Student: The target is an (S)-ureidoglycine aminohydrolase cupin domain-containing protein, possibly just one domain of it.
Its sequence: MEIKIEHQPSQEYLKDLGVFKWAIWEKEVSKFPWTYDTEETCYFLAGDVIVTPDGGQPVQMGKGDLVTFPAGMSCMWEIISDVKKHYYFF
The starting antibody Fv, with heavy (HC) and light (LC) chains each numbered sequentially: VH: EVQLVESGGGLVQPGGSLRLSCAASGFTVSDYMMHWVRQAPGKGLEWVASIIPLLSFISYADSVKGRFTISADTSKNTAYLQMNSLRAEDTAVYYCARGKGPSPSSLFHFAYWGQGTLVTVSS VL: DIQMTQSPSSLSASVGDRVTITCRASQSGSSLFAWYQQKPGKAPKLLIYSASKLQSGVPSRFSGSRSGTDFTLTISSLQPEDFATYYCQQVDGGSLPYTFGQGTKVEIK

Here is the predicted structure of the unmutated complex.
Amino acid sequence: MEIKIEHQPSQEYLKDLGVFKWAIWEKEVSKFPWTYDTEETCYFLAGDVIVTPDGGQPVQMGKGDLVTFPAGMSCMWEIISDVKKHYYFF
Amino acid sequence: EVQLVESGGGLVQPGGSLRLSCAASGFTVSDYMMHWVRQAPGKGLEWVASIIPLLSFISYADSVKGRFTISADTSKNTAYLQMNSLRAEDTAVYYCARGKGPSPSSLFHFAYWGQGTLVTVSS
Amino acid sequence: DIQMTQSPSSLSASVGDRVTITCRASQSGSSLFAWYQQKPGKAPKLLIYSASKLQSGVPSRFSGSRSGTDFTLTISSLQPEDFATYYCQQVDGGSLPYTFGQGTKVEIK
């Protein structure tokens, strides 16, 4: 179970995936536990975030990153600057 | 122990207003996605509105947008549906529901339901 | 908007029968899909969430599955308490609207 990050993918690739049609989520600076029942892919429009899987290493992500969180992962989210992202649950 | 109790239904004339309440117990309303779902007599289920108070997330079905307002009062652990400019087609049993859990994907599965409250809009 | 086509709209069956109800979604990307049971005068009850996961307290004769855009609820051996109306619901990855199917009424033969 690994977090997958694609740094700064092309706008054409994002459009082909349909990312900009996905719903948007916003969240201010905060820290909270989170569990994924299903896979999520998201694209960060803004923010700076550290996600630490339970028993794993912290993973930094933010603006311009396309990130996939695996199903079954429990983690700690730490939002360093306010987040705005497109998201889709598979 | 999770309980949802709707109230505030009744008979109202077209163009009138009603406020529905959903009193929650066994959990903190602010942490969950709360939903209103209605069912017209003899018809299927229709999603109406949702709120996640902690995230300031609010959404409406197109059929009620601009007329209905969902809100929550976390100090009273209660969600509300303010219904204005009511029409005959708004006649239904209105259910309050809660998402399965606080996890992102579990917010969208309506695991807990109240008993419903009847709203009748009659000219 | 997601369009849901639930079939059949009604069916008649005997106790012990295998019953299958299908919903077709207009899009195929998300597993955020649920099945609900509703008896007359009662609130709906969640049976299956995330397309195939059984809700706590629901008998194991209920199961859900997915093939592309087709979602299926199966009752492996129908019981007297299973005569009810069943609704599917999809949330396309988290996007509005949160659409219910039109329902399937399961009646005693």
Where is the site?

Tutor: In the starting model, HC CDR-H3 lies against the target's W34, T35, D37, T38 and F89, while the LC loops reach its A23 and Y87 through F90. All structures and outcomes here come from computation, not from experiment.

Student: Each trial is compared with the best design so far, the parent sequence. True or false: HC S103R would outperform it.

Tutor: False, a tie is predicted. Arginine keeps serine's packing on target T35 and adds D37. CDR-H2 gains hydrogen bonds while CDR-L1 loses some, perhaps cancelling out. The starting sequence stays.

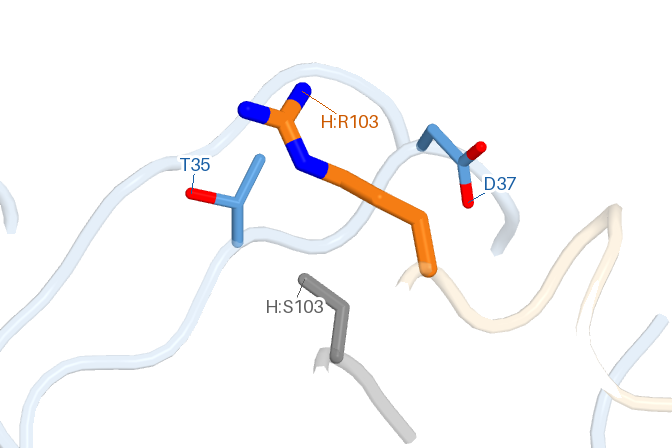
HC S103R beside target T35 and D37, with the old side chain gray, the new one orange and target residues blue. Throughout, dashed lines are the polar contacts of just the one model drawn; the text counts only contacts that most of the models share.

Student: If we swap in LC G29I, does the binder hold on differently?

Tutor: Yes, it is predicted to hold better, and this becomes the parent sequence. Glycine grazes target Y88 and F90, isoleucine only Y88, so the benefit looks indirect. HC L55 and S56 gain hydrogen bonds to target W25 and K27, while CDR-L1 loses some. Trial 1 shares those shifts, so they cannot fully explain it.

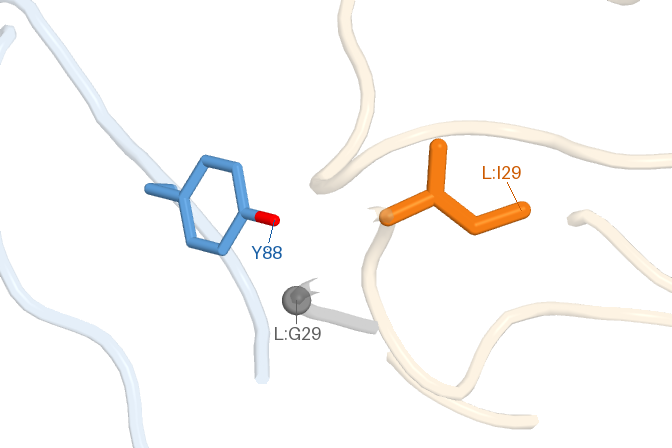
LC G29I near target Y88, with the old binder laid onto the new pose.

Student: Is the binder improved by LC S30V?

Tutor: It appears not; predicted binding worsens greatly. Serine packs on target Y88 and hydrogen-bonds to it through its backbone. Valine yields no reliable pose; its branched side chain may crowd that spot.

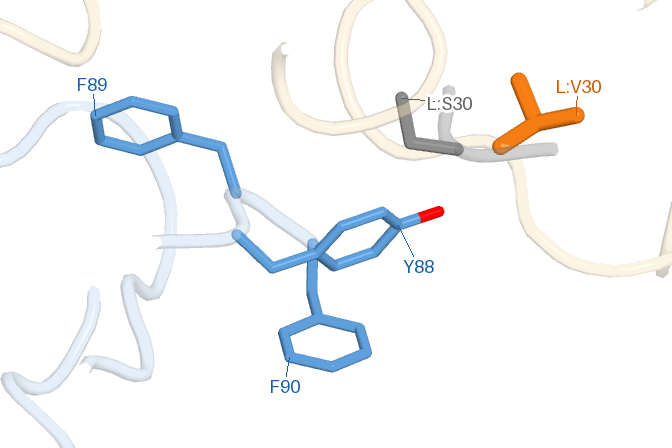
LC S30V with target Y88, F89 and F90.

Student: Does HC F57E hurt binding?

Tutor: Yes, badly, in the prediction. Phenylalanine rests on target W25, whereas glutamate only brushes I24 and E26. HC L55 also loses its contacts with target W25, F32 and W34, despite new contacts elsewhere. A negative charge probably suits neither the aromatic patch nor nearby E26.

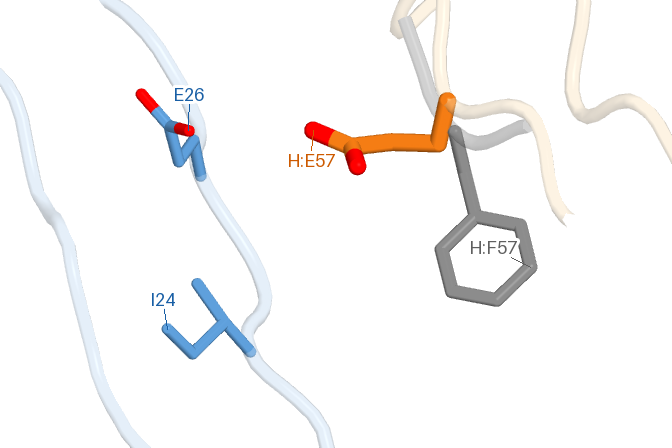
HC F57E near target I24 and E26, with the old binder laid onto the new pose.

Student: Predict the consequence of LC G93W for target engagement.

Tutor: Probably much weaker engagement. This CDR-L3 glycine pairs backbone to backbone with target F89, and tryptophan leaves the complex without a dependable model. Such a close approach likely leaves no room for an indole ring.

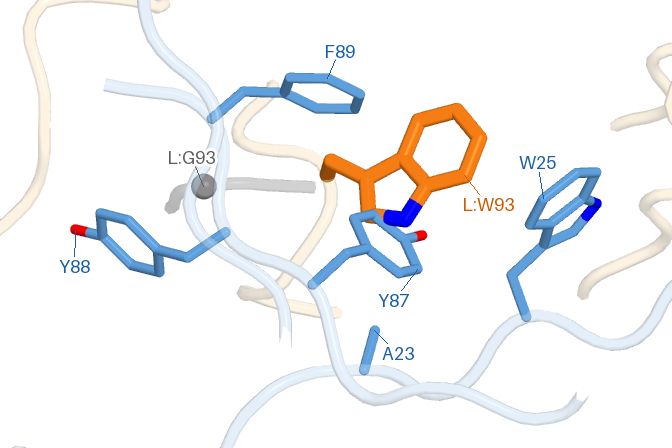
LC G93W laid onto the earlier design's pose, with target A23, W25, Y87, Y88 and F89.

Student: Can you tell me how binding shifts, if at all, with HC S56W?

Tutor: The prediction shifts downward. Serine hydrogen-bonds to target K27; tryptophan instead leans on E28, and HC L55 loses its backbone bond to target W25. A small polar partner seems to suit the lysine better.

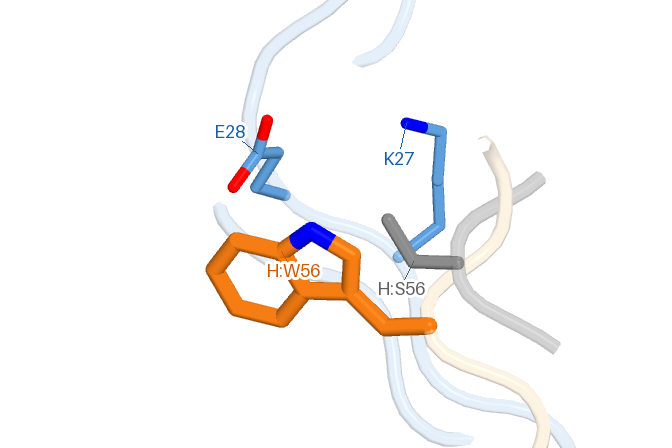
HC S56W with target K27 and E28.

Student: True or false: LC L32Q would outperform the parent sequence.

Tutor: False, it is expected to underperform. Leucine lightly touches target F89, and glutamine skims T38, F89 and F90. Hydrogen bonds from HC S103 to target T35 and LC S31 to target F90 disappear. These rings may prefer a nonpolar neighbor.

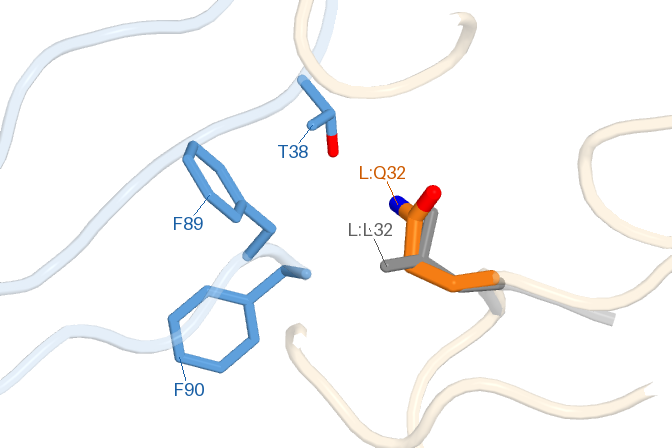
LC L32Q with target T38, F89 and F90.

Student: With LC S95W swapped in, does the hold change?

Tutor: Yes, the modelled hold weakens sharply. Serine hydrogen-bonds to the backbone of target A23, but the tryptophan variant has no trustworthy placement. The ring is plausibly too bulky against that loop.

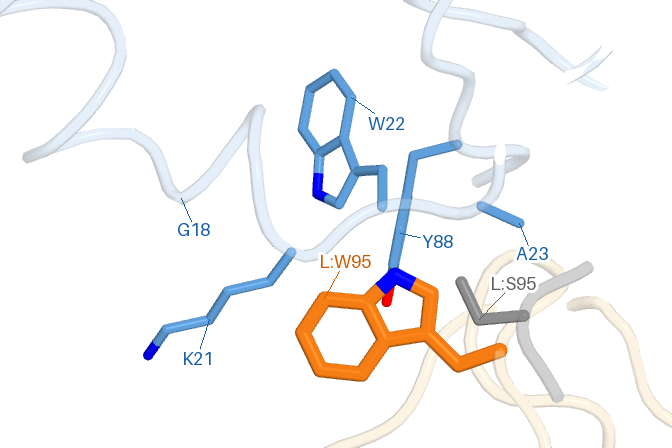
LC S95W with target G18, K21, W22, A23 and Y88.

Student: Is the binder improved by HC F57I?

Tutor: It appears not; computed binding worsens, though less than with glutamate. Isoleucine still packs on target W25, and other contacts are gained, so the contacts don't explain the drop. A flat ring may simply fit better.

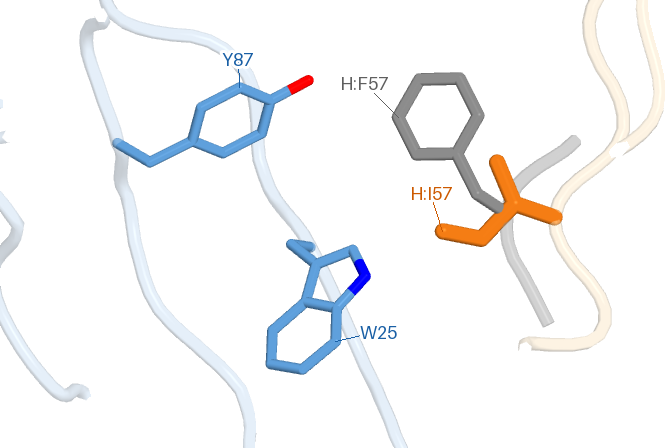
HC F57I with target W25 and Y87.

Student: Does LC G94S hurt binding?

Tutor: Yes, the predicted loss is large. Glycine's backbone hydrogen-bonds to target Y87, and with serine the pose becomes uncertain. Since even this small addition is costly, the loop may need a backbone shape that favors glycine.

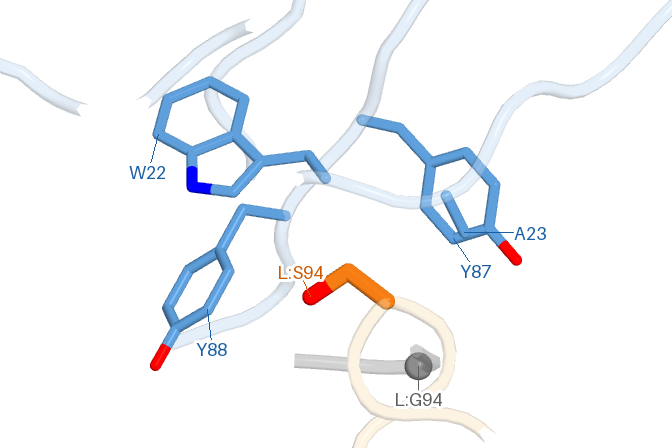
LC G94S laid onto the earlier design's pose, with target W22, A23, Y87 and Y88.

Student: Predict what LC S31A does to engagement.

Tutor: Probably weaker engagement. Serine hydrogen-bonds to the backbone of target F90, while alanine hardly reaches that residue. The missing hydroxyl is the likely cause.

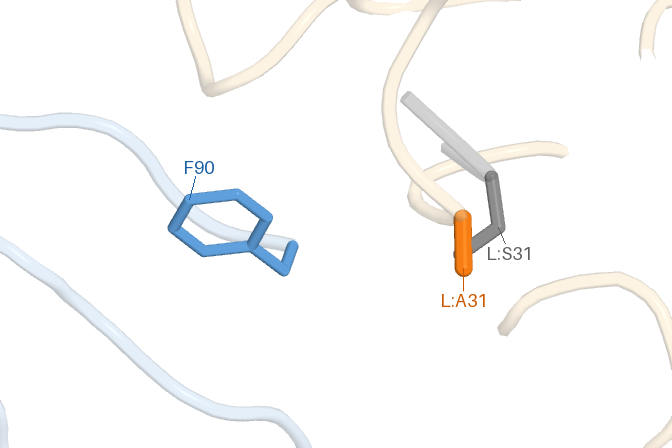
LC S31A beside target F90.

Student: How does binding shift, if at all, with HC P104T?

Tutor: It is predicted to shift upward, so the mutation joins LC G29I in the parent sequence. Threonine keeps proline's packing on target W34, Y36 and F89. It adds backbone pairing with T35 and hydrogen bonds to D37 and the backbone of D37 and T38. Unlike proline, it offers a backbone NH and a hydroxyl, which probably suit this strand's exposed polar groups.

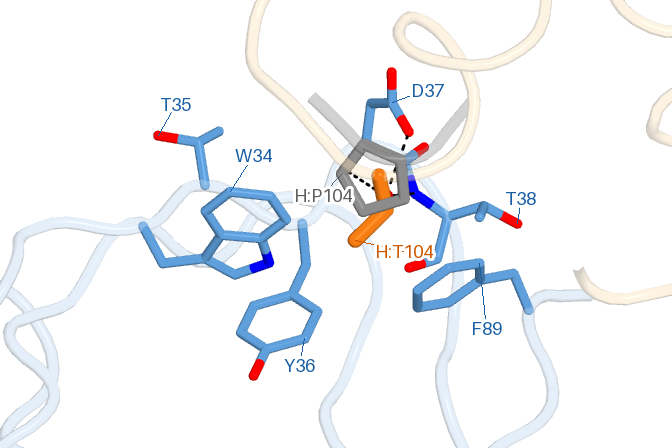
HC P104T with target W34, T35, Y36, D37, T38 and F89.

Student: True or false: LC S95N would outperform the parent sequence.

Tutor: False, the two are expected to tie, so serine stays. Asparagine keeps the bond to target A23's backbone, packs on A23 and adds a bond to Y87's backbone. A modest polar residue seems to fit where tryptophan does not, though extra contacts bring no clear gain.

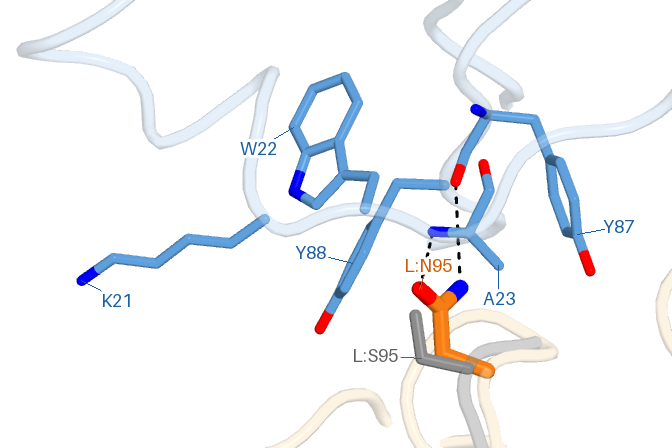
LC S95N with target K21, W22, A23, Y87 and Y88.

Student: If we swap in HC I52M, is the hold any different?

Tutor: Yes, the modelled hold improves, and the mutation is kept. Isoleucine makes no consistent target contact, but the longer, flexible methionine reaches target W34, which likely helps. HC T104 trades packing on that tryptophan for a hydrogen bond, while HC L54 and F57 lose their packing on target F32 and W25, respectively.

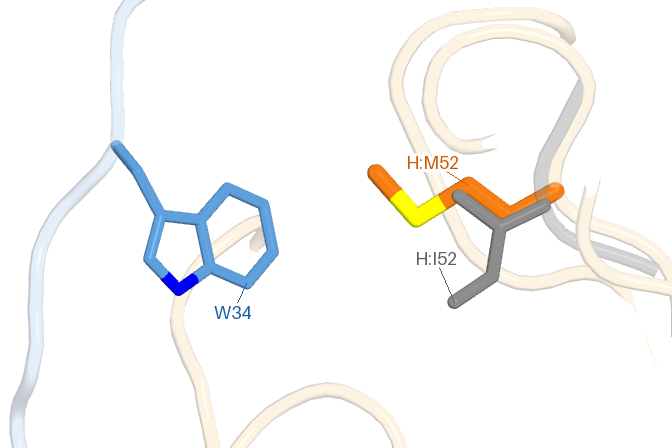
HC I52M beside target W34.

Student: Is the binder improved by LC P97V?

Tutor: It appears so in the prediction, and this is the new parent sequence. Neither residue has a lasting contact with the target. HC S103 and T104 now pack on target W34, and HC S103 switches its hydrogen bond from target D37 to T35's backbone. Replacing proline may let the neighboring loops settle differently.

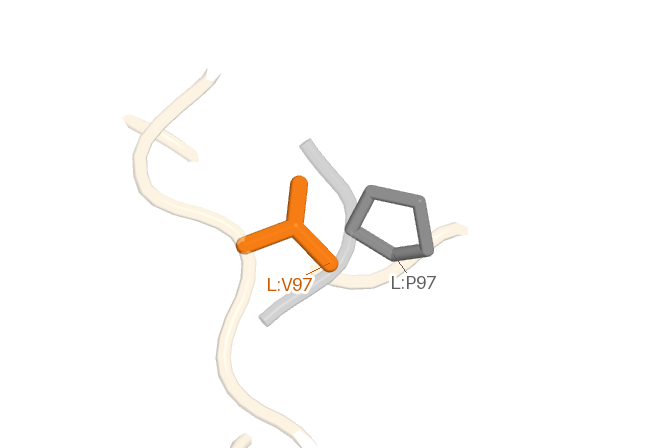
LC P97V, with no target residue close enough to be drawn.

Student: Does HC S103F hurt binding?

Tutor: Yes, it is predicted to hurt. Serine packs on target W34 and T35 and bonds to T35's backbone. Phenylalanine spreads over F32, P33 and W34 and pairs with T35's backbone. However, HC M52 and T104 lose their packing on W34, and HC T104 its backbone pairing. The ring may displace useful neighbors, outweighing new bonds elsewhere.

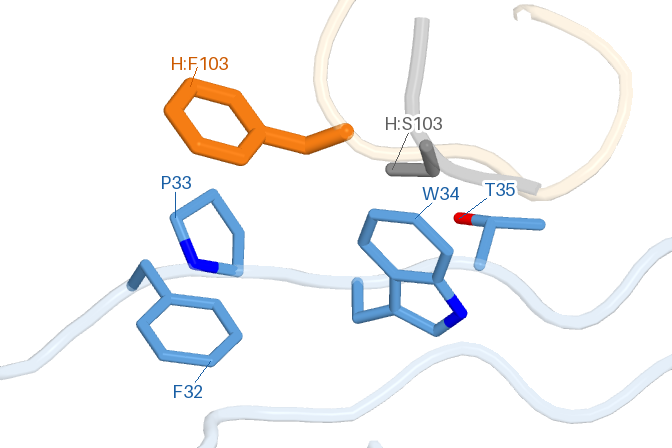
HC S103F with target F32, P33, W34 and T35.

Student: Predict how HC L55P affects engagement.

Tutor: Probably far weaker engagement. Leucine covers target W25, F32 and W34 and bonds to W25 through its backbone. Proline packs only on W25 and K27, and HC L54 and S56 lose their bonds to target K27. Its rigid ring and missing NH likely disrupt CDR-H2's fit.

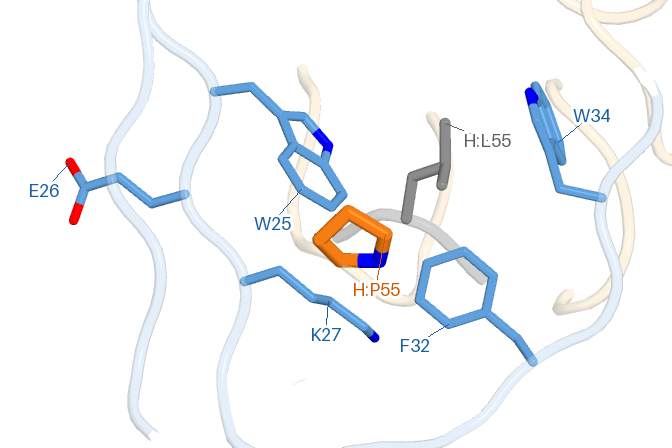
HC L55P with target W25, E26, K27, F32 and W34.

Student: Which design is best overall?

Tutor: The one with HC I52M+P104T and LC G29I+P97V. It is predicted to bind far better than the start, with a confidently modelled interface.
Its sequence: VH: EVQLVESGGGLVQPGGSLRLSCAASGFTVSDYMMHWVRQAPGKGLEWVASIMPLLSFISYADSVKGRFTISADTSKNTAYLQMNSLRAEDTAVYYCARGKGPSTSSLFHFAYWGQGTLVTVSS VL: DIQMTQSPSSLSASVGDRVTITCRASQSISSLFAWYQQKPGKAPKLLIYSASKLQSGVPSRFSGSRSGTDFTLTISSLQPEDFATYYCQQVDGGSLVYTFGQGTKVEIK

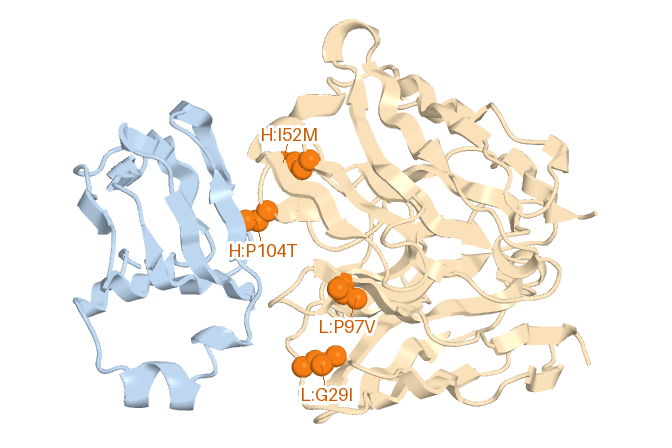
The whole final complex, with the target pale blue, the binder pale orange and side chains that differ from the start as orange spheres.

Student: What does this target want from a binder?

Tutor: The predictions favor nonpolar cover for its aromatic residues: HC M52 and L55 around target W25, F32 and W34, and HC L107 and F108 with LC L32 and L96 around target F89. Phenylalanine does best of the residues tried at HC 57, and LC I29 and V97 seem to help indirectly.

They also favor small hydrogen-bonding residues: HC T104 along target T35 to D37, HC S56 at target K27, and serine at HC 103 and LC 30 and 31. LC 95 takes serine or asparagine, while LC 93 and 94 are best left as glycines against the backbone of target F89 and A23.

They disfavor large rings at HC 56 and 103 or LC 93 and 95, valine at LC 30, glutamate at HC 57, glutamine at LC 32, and proline at HC 55 or 104, where backbone hydrogen bonds appear to matter.